# A nanobody against a Rhodanobacteraceae monooxygenase

An arginine projects from a helix of the target, an antibiotic biosynthesis monooxygenase from Rhodanobacteraceae, and meets both CDR1 and CDR3 of a 126-residue nanobody. Acidic residues lie toward one end of this helix, with a second arginine and a hydrophobic patch toward the other. All structures and effects described here are computed predictions, and real binding may differ.

Target sequence: MATALSVSPALSVFRIDRFTVPEKALGRFVAQLRQTQQALDLLPGCLQNLVLTQPAVEGAYGVMTVVEWADEDAFVEARAVMRRTYDEVSFDPMAFMTELGVTADMGTYHRLIGM

Starting binder: QVQLVESGGGLVQAGGSLRLSCAASGRTSSLSDMGWFRQAQGKEREFVATIYLSVGRTYYTNSVKGRFTISRDDATNTVYLQMNSLKPEDTAIYYCAAQDDNSWFILDSEKDANYWGQGTQVTVSS

Residues are numbered sequentially along each chain, without an antibody numbering scheme. Each step changes the binder and is compared with the template, the best design up to that point.

## CDR3 and CDR1 at the strand and helix

Under D101N, predicted affinity for the target goes down. The binder's Asp101, in CDR3, hydrogen-bonds to Thr108 on a target strand. Asparagine keeps the shape and drops the charge, but the variant has no reliable modelled placement, so the fate of that bond is unknown. The template stays.

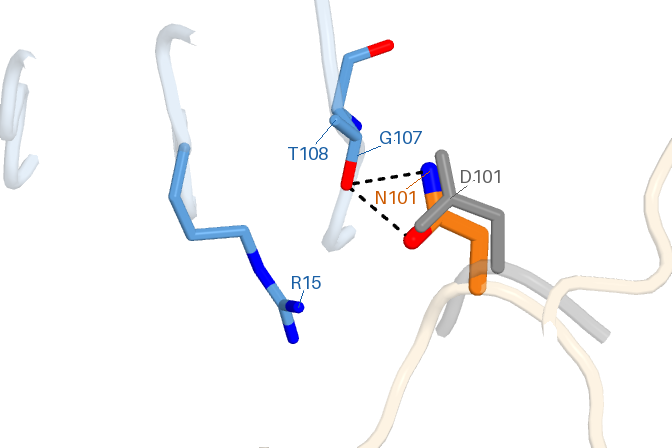
D101N near target Arg15, Gly107 and Thr108, with the old side chain gray, the new one orange and target residues blue. Throughout, dashed lines are the polar contacts of just the one model drawn; the text goes by what most predictions agree on, which may be fewer bonds.

The likely reading of D33E is a loss in predicted affinity. Asp33, in CDR1, forms a salt bridge with the central arginine, target Arg79. Glutamate carries the same charge one carbon farther out, and the complex becomes uncertain, suggesting that reach matters as well as charge. Asp33 is kept.

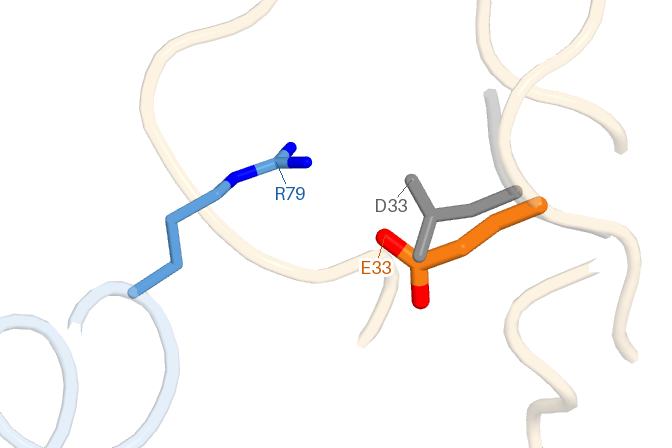
D33E beside target Arg79.

With I106E, the binder is expected to bind less tightly. Its Ile106, in CDR3, rests against target Arg79 and Ala80. Glutamate could in principle pair with the arginine, but no dependable complex emerges. The position may need nonpolar contact with the helix more than an opposite charge, and isoleucine remains.

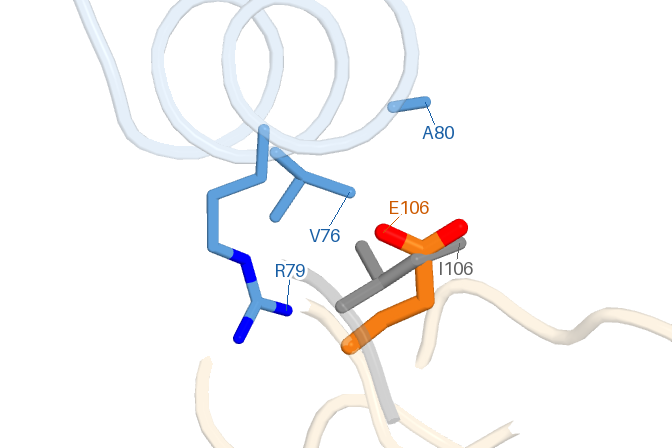
I106E with target Val76, Arg79 and Ala80.

Under L107K, modelled affinity falls sharply. The binder's Leu107, in CDR3, has no consistent contact with the target, and the lysine variant cannot be placed with confidence. The contacts do not explain the loss, although a positive charge may be unwelcome near the target's arginines. The change is dropped.

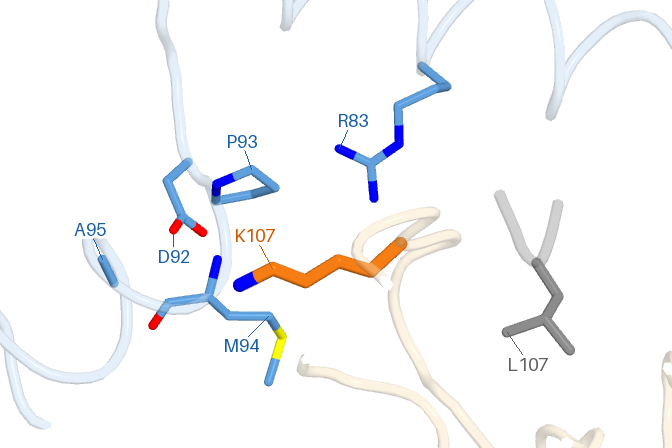
L107K overlaid on the template's pose, with target Arg83, Asp92, Pro93 and Met94.

## CDR2 and the acidic end of the helix

Y52S probably makes no real difference to predicted affinity. Tyr52, in CDR2, hydrogen-bonds to target Glu72 and lies against Glu72, Phe75 and Val76. Serine retains only the Val76 contact, so the ring and its hydrogen bond appear dispensable in this design. With no gain, the template keeps tyrosine.

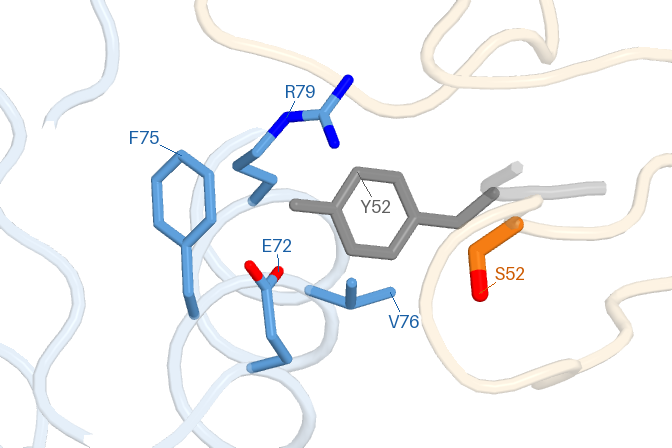
Y52S facing target Glu72, Phe75, Val76 and Arg79.

With D33S, V55E and S109A together, the binder is expected to bind much less tightly. In the template, Asp33 pairs with target Arg79, Val55 in CDR2 leans on target Glu72, and Ser109 in CDR3 grazes target Arg83. The variant's placement is uncertain. Removing the salt bridge and setting an acid beside Glu72 are both plausible costs, but they cannot be separated, and no change is kept.

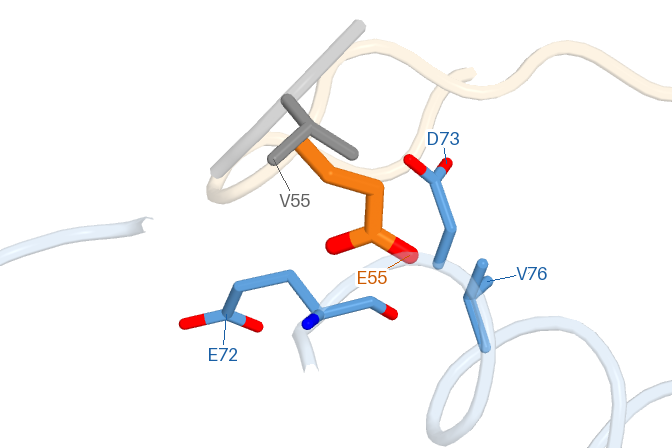
V55E overlaid on the template's pose, with target Glu72, Asp73 and Val76.

Under Y52E, S54A and Y59H, all in CDR2, predicted affinity drops steeply. Tyr52 and Ser54 hydrogen-bond to target Glu72, while Tyr59 covers target Val76 and Ala80 and hydrogen-bonds to Glu77. No trustworthy complex results. Since serine is tolerated at position 52, repulsion from the new glutamate is a likelier cause than loss of the ring, though the other changes may contribute. The template stands.

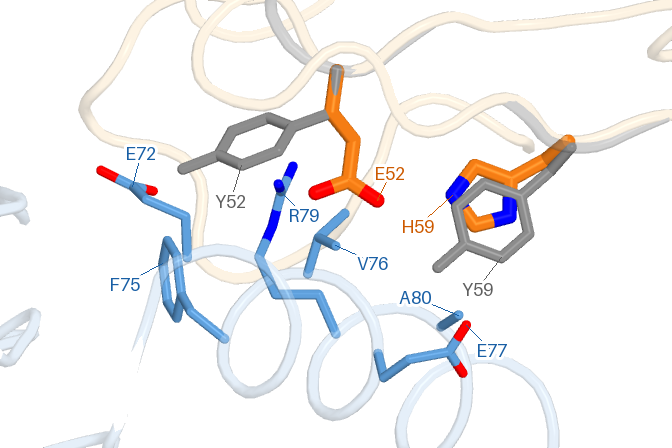
Y52E and Y59H overlaid on the template's pose, with target Glu72, Phe75, Val76, Glu77 and Ala80.

## CDR3 beside the target's Arg83 and Arg15

For D108I, the prediction points to a large loss in affinity. The binder's Asp108 lies against target Arg83 and forms a salt bridge with it. Isoleucine removes the charge and branches next to the backbone, and the binder no longer docks reliably. This step cannot tell whether charge or shape is responsible, and the change is discarded.

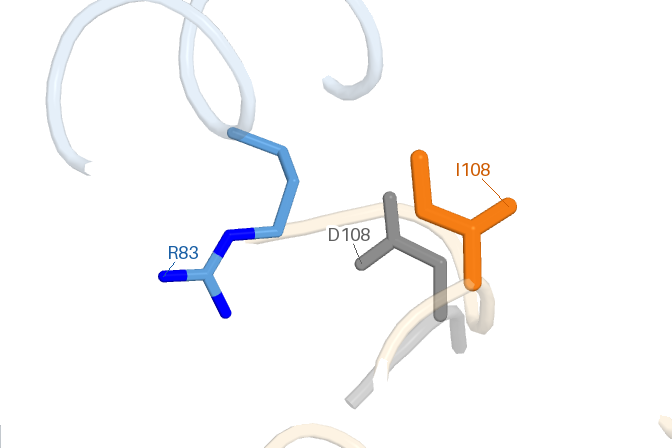
D108I next to target Arg83.

With S103I, the binder is expected to bind far more weakly. Its Ser103 hydrogen-bonds through the backbone to target Arg15, and the variant has no well-defined placement. Isoleucine has the same backbone groups, so its bulk may crowd the target or distort CDR3. Serine stays.

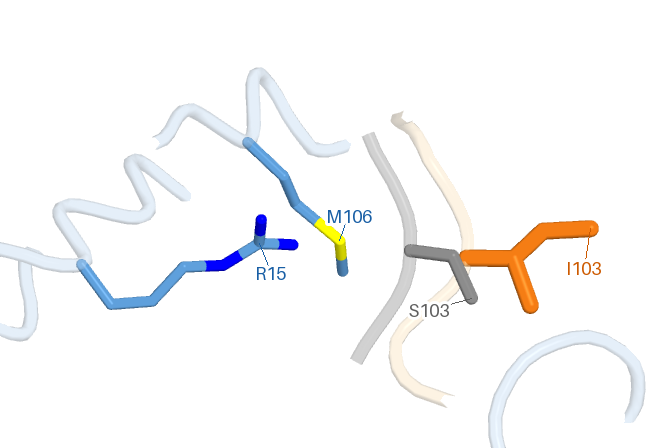
S103I near target Arg15 and Met106.

## The helix face and neighboring strands

Under Y59F, predicted affinity goes up. Phenylalanine keeps this CDR2 ring against target Val76 and Ala80 and gives up the hydroxyl's hydrogen bond to Glu77. The nonpolar contact appears to be what matters, perhaps because the hydroxyl's bond does not repay the cost of shedding water. This variant becomes the template.

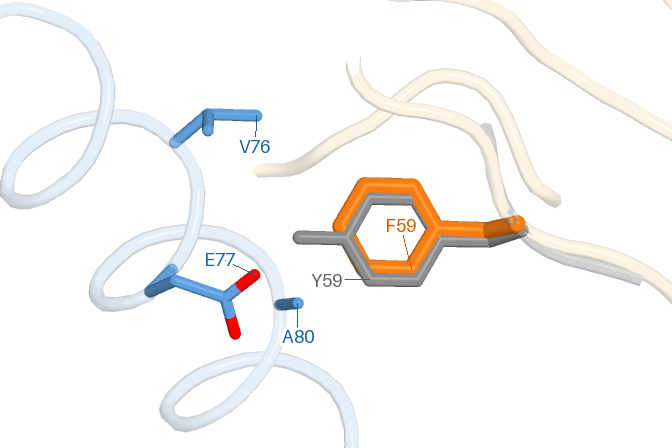
Y59F against target Val76, Glu77 and Ala80.

D101H most likely leaves predicted affinity where it is. The binder's Asp101 hydrogen-bonds to both the side chain and backbone of target Thr108, whereas histidine reaches Thr108 through a backbone hydrogen bond. A negative charge therefore seems inessential here, and the contacts leave the earlier loss with asparagine unexplained. Aspartate is retained.

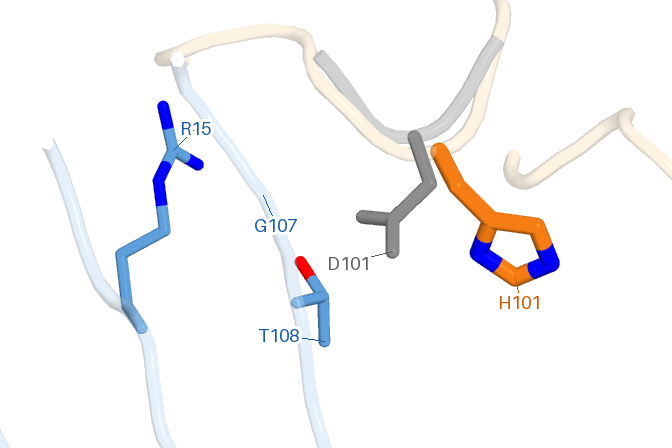
D101H with target Arg15, Gly107 and Thr108.

With S32Q, F105Y and D112R, the binder is expected to bind much less tightly. Ser32, in CDR1, only brushes target Arg79. In CDR3, Phe105 nestles among target Met82, Arg83, Tyr86 and Pro93, with a backbone hydrogen bond to Arg79, and Asp112 pairs with Arg83. The variant's position is unresolved. A hydroxyl in a largely nonpolar pocket or an arginine facing Arg83 could each be costly, and all three changes are dropped.

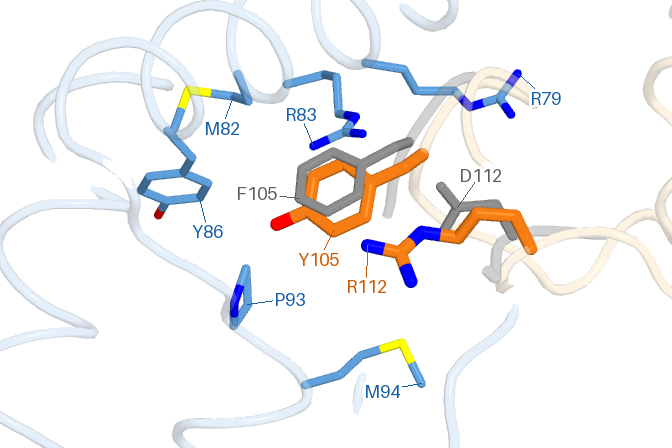
F105Y and D112R with target Arg79, Met82, Arg83, Tyr86 and Pro93.

Under S54R, modelled affinity rises. Ser54, in CDR2, offers target Glu72 a hydrogen bond. Arginine lies along Glu72, forms a salt bridge with it, and extends to touch and hydrogen-bond to target His110. Its length and positive charge appear to suit this acidic end of the site, and it enters the template.

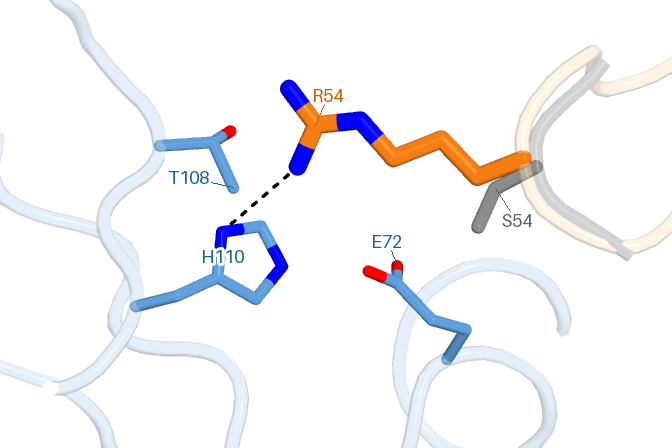
S54R with target Glu72, Thr108 and His110.

## Contacts along the helix from Glu72 to Arg83

Y52I, D108S and D112G together probably lower predicted affinity. Like serine earlier, the binder's Ile52 keeps the contact with target Val76 and loses Glu72 and Phe75. Its Ser108 and Gly112 give up the salt bridges to target Arg83, leaving only a glancing touch from the serine. Losing these pairings without replacement may explain the result, although no change is isolated. The template is unaltered.

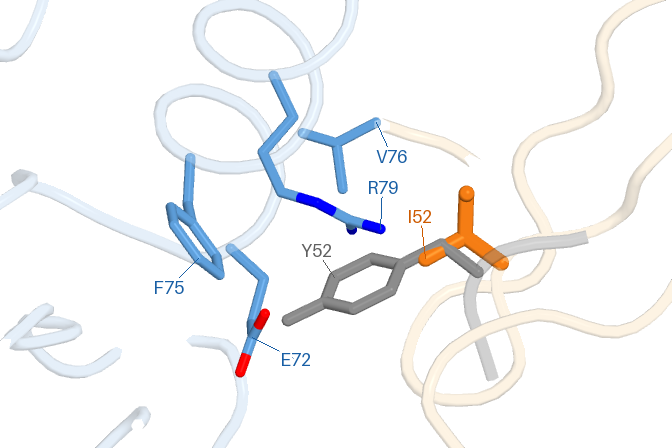
Y52I facing target Glu72, Phe75, Val76 and Arg79.

With S32I, T58A and D108L, the binder is expected to bind more tightly. Ile32 rests against target Phe75 and Arg79, where serine made only slight contact. Position 58, in CDR2, has no persistent contact before or after. The binder's Leu108 trades the salt bridge to target Arg83 for a backbone hydrogen bond, and framework residue Phe47 now meets that arginine.

CDR3 also appears to resettle. Asp101 gains contact with target Gly107, Gln99 loses its hydrogen bond to target Arg79, and Trp104 leaves target Asp17 and Met106. The gain belongs to the three changes jointly, and all are carried forward. The contrast with D108I may reflect leucine's different branching or the altered surrounding sequence.

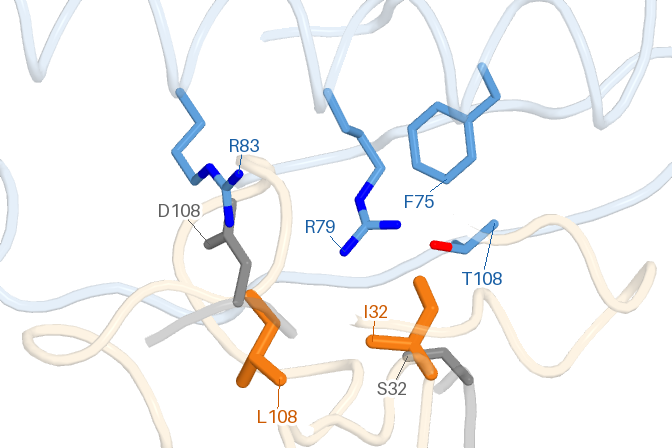
D108L and S32I with target Phe75, Arg79 and Arg83.

Under R54S, F59Y and L108D, predicted affinity goes down sharply. The binder's Ser54 exchanges the Glu72 salt bridge and His110 contact for a hydrogen bond to target Glu72. Tyr59 again bonds to target Glu77, and Asp108 again pairs with target Arg83. The binder's Phe47 loses Arg83, and its Phe105 loses target Arg15 and Leu40. The restored polar bonds apparently do not compensate, even with Ile32 and Ala58 present, and the template stays.

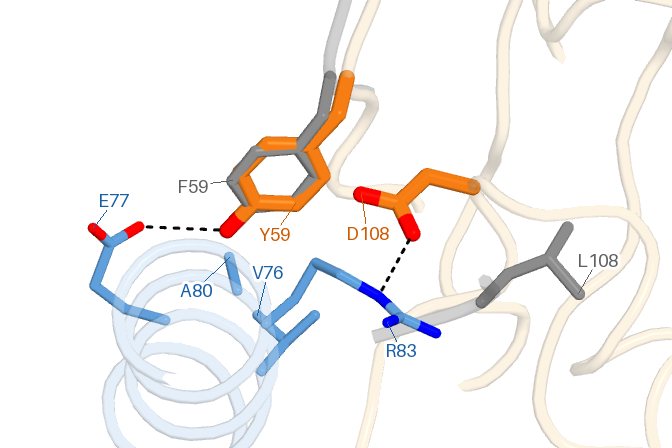
F59Y and L108D with target Val76, Glu77, Ala80 and Arg83.

The prediction for I32S, R54S and L108D is a large loss in affinity. The binder's Ser32 gives up target Phe75 and scarcely reaches Arg79, Ser54 loses the Glu72 salt bridge, and Asp108 regains its pairing with target Arg83. As in the previous step, the binder's Phe47 leaves Arg83 and its Trp104 returns to target Asp17 and Met106. Position 108 may thus influence how CDR3 sits, but both steps also remove Arg54, so the effects remain entangled. The changes are not kept.

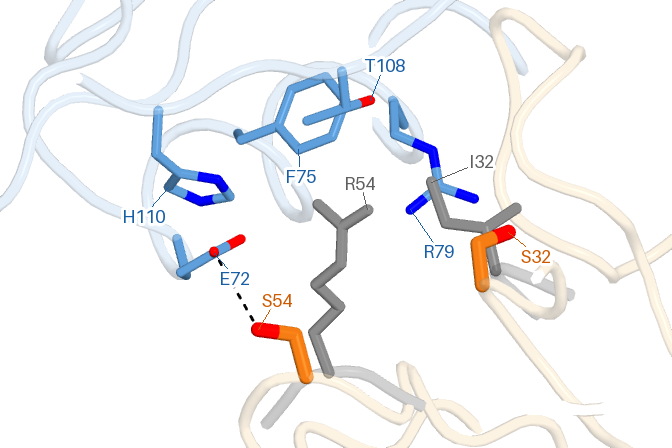
R54S and I32S with target Glu72, Phe75, Arg79 and His110.

With L107K on the current template, the binder is expected to bind much less tightly. Its Leu107 now lies across target Arg79, Ala80 and Arg83. Lysine keeps the backbone hydrogen bond to Arg79 and adds one to Arg83, but no longer rests against Arg79. The binder's Ile32 also loses Arg79, and its Phe47 and Leu108 lose Arg83, although Lys111 gains a salt bridge to target Asp92. A positive charge near these arginines could account for the loss on both templates. Leucine remains.

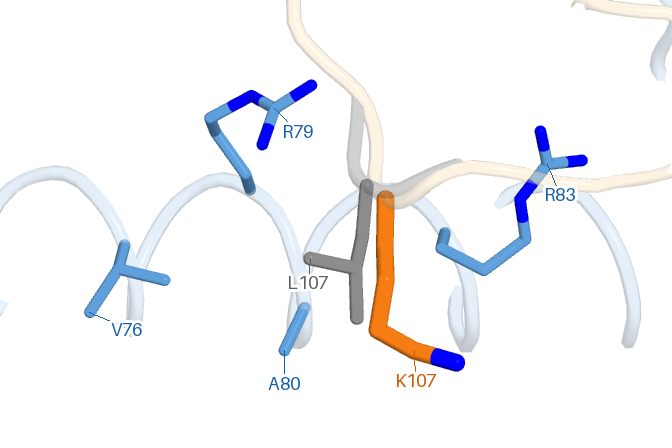
L107K with target Val76, Arg79, Ala80 and Arg83.

## What the target wants from a binder

The best design carries S32I, S54R, T58A, Y59F and D108L. Its modelled interface is confident, and it is predicted to bind far better than the starting binder.

Final binder: QVQLVESGGGLVQAGGSLRLSCAASGRTSSLIDMGWFRQAQGKEREFVATIYLRVGRAFYTNSVKGRFTISRDDATNTVYLQMNSLKPEDTAIYYCAAQDDNSWFILLSEKDANYWGQGTQVTVSS

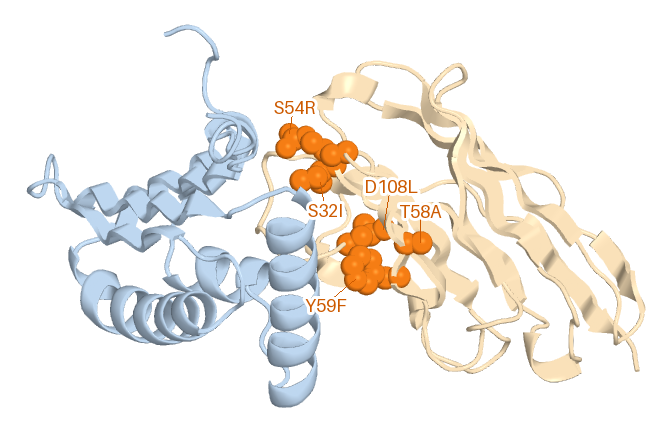
The final complex, with the target pale blue, the binder pale orange and side chains that differ from the start as orange spheres.

At the acidic end of the helix, the predictions favor arginine at binder position 54, reaching target Glu72 and His110, while the binder's Arg57 pairs with target Asp73 and Glu77. They prefer phenylalanine to tyrosine at position 59, over target Val76 and Ala80. Position 52 tolerates serine, but combinations that put an acid at 52 or 55 fare poorly.

Around target Arg79 and Arg83, the predictions favor a short acid at binder position 33 and nonpolar side chains at 106 and 107. Ile32 and Leu108 are supported only in combination, and Ala58 has no evident role. The binder's Trp104 and Phe105 occupy the hydrophobic patch, including target Phe19, Leu40, Tyr86 and Met97, though neither is varied alone. Beside the target's strands, the small Ser103 is preferred, and position 101 accepts aspartate or histidine.

The single changes to avoid are glutamate at binder positions 33 or 106, asparagine at 101, isoleucine at 103 or, in the starting design, at 108, and lysine at 107. Overall, the predictions favor nonpolar cover along the helix, with opposite charges placed where they reach their partners.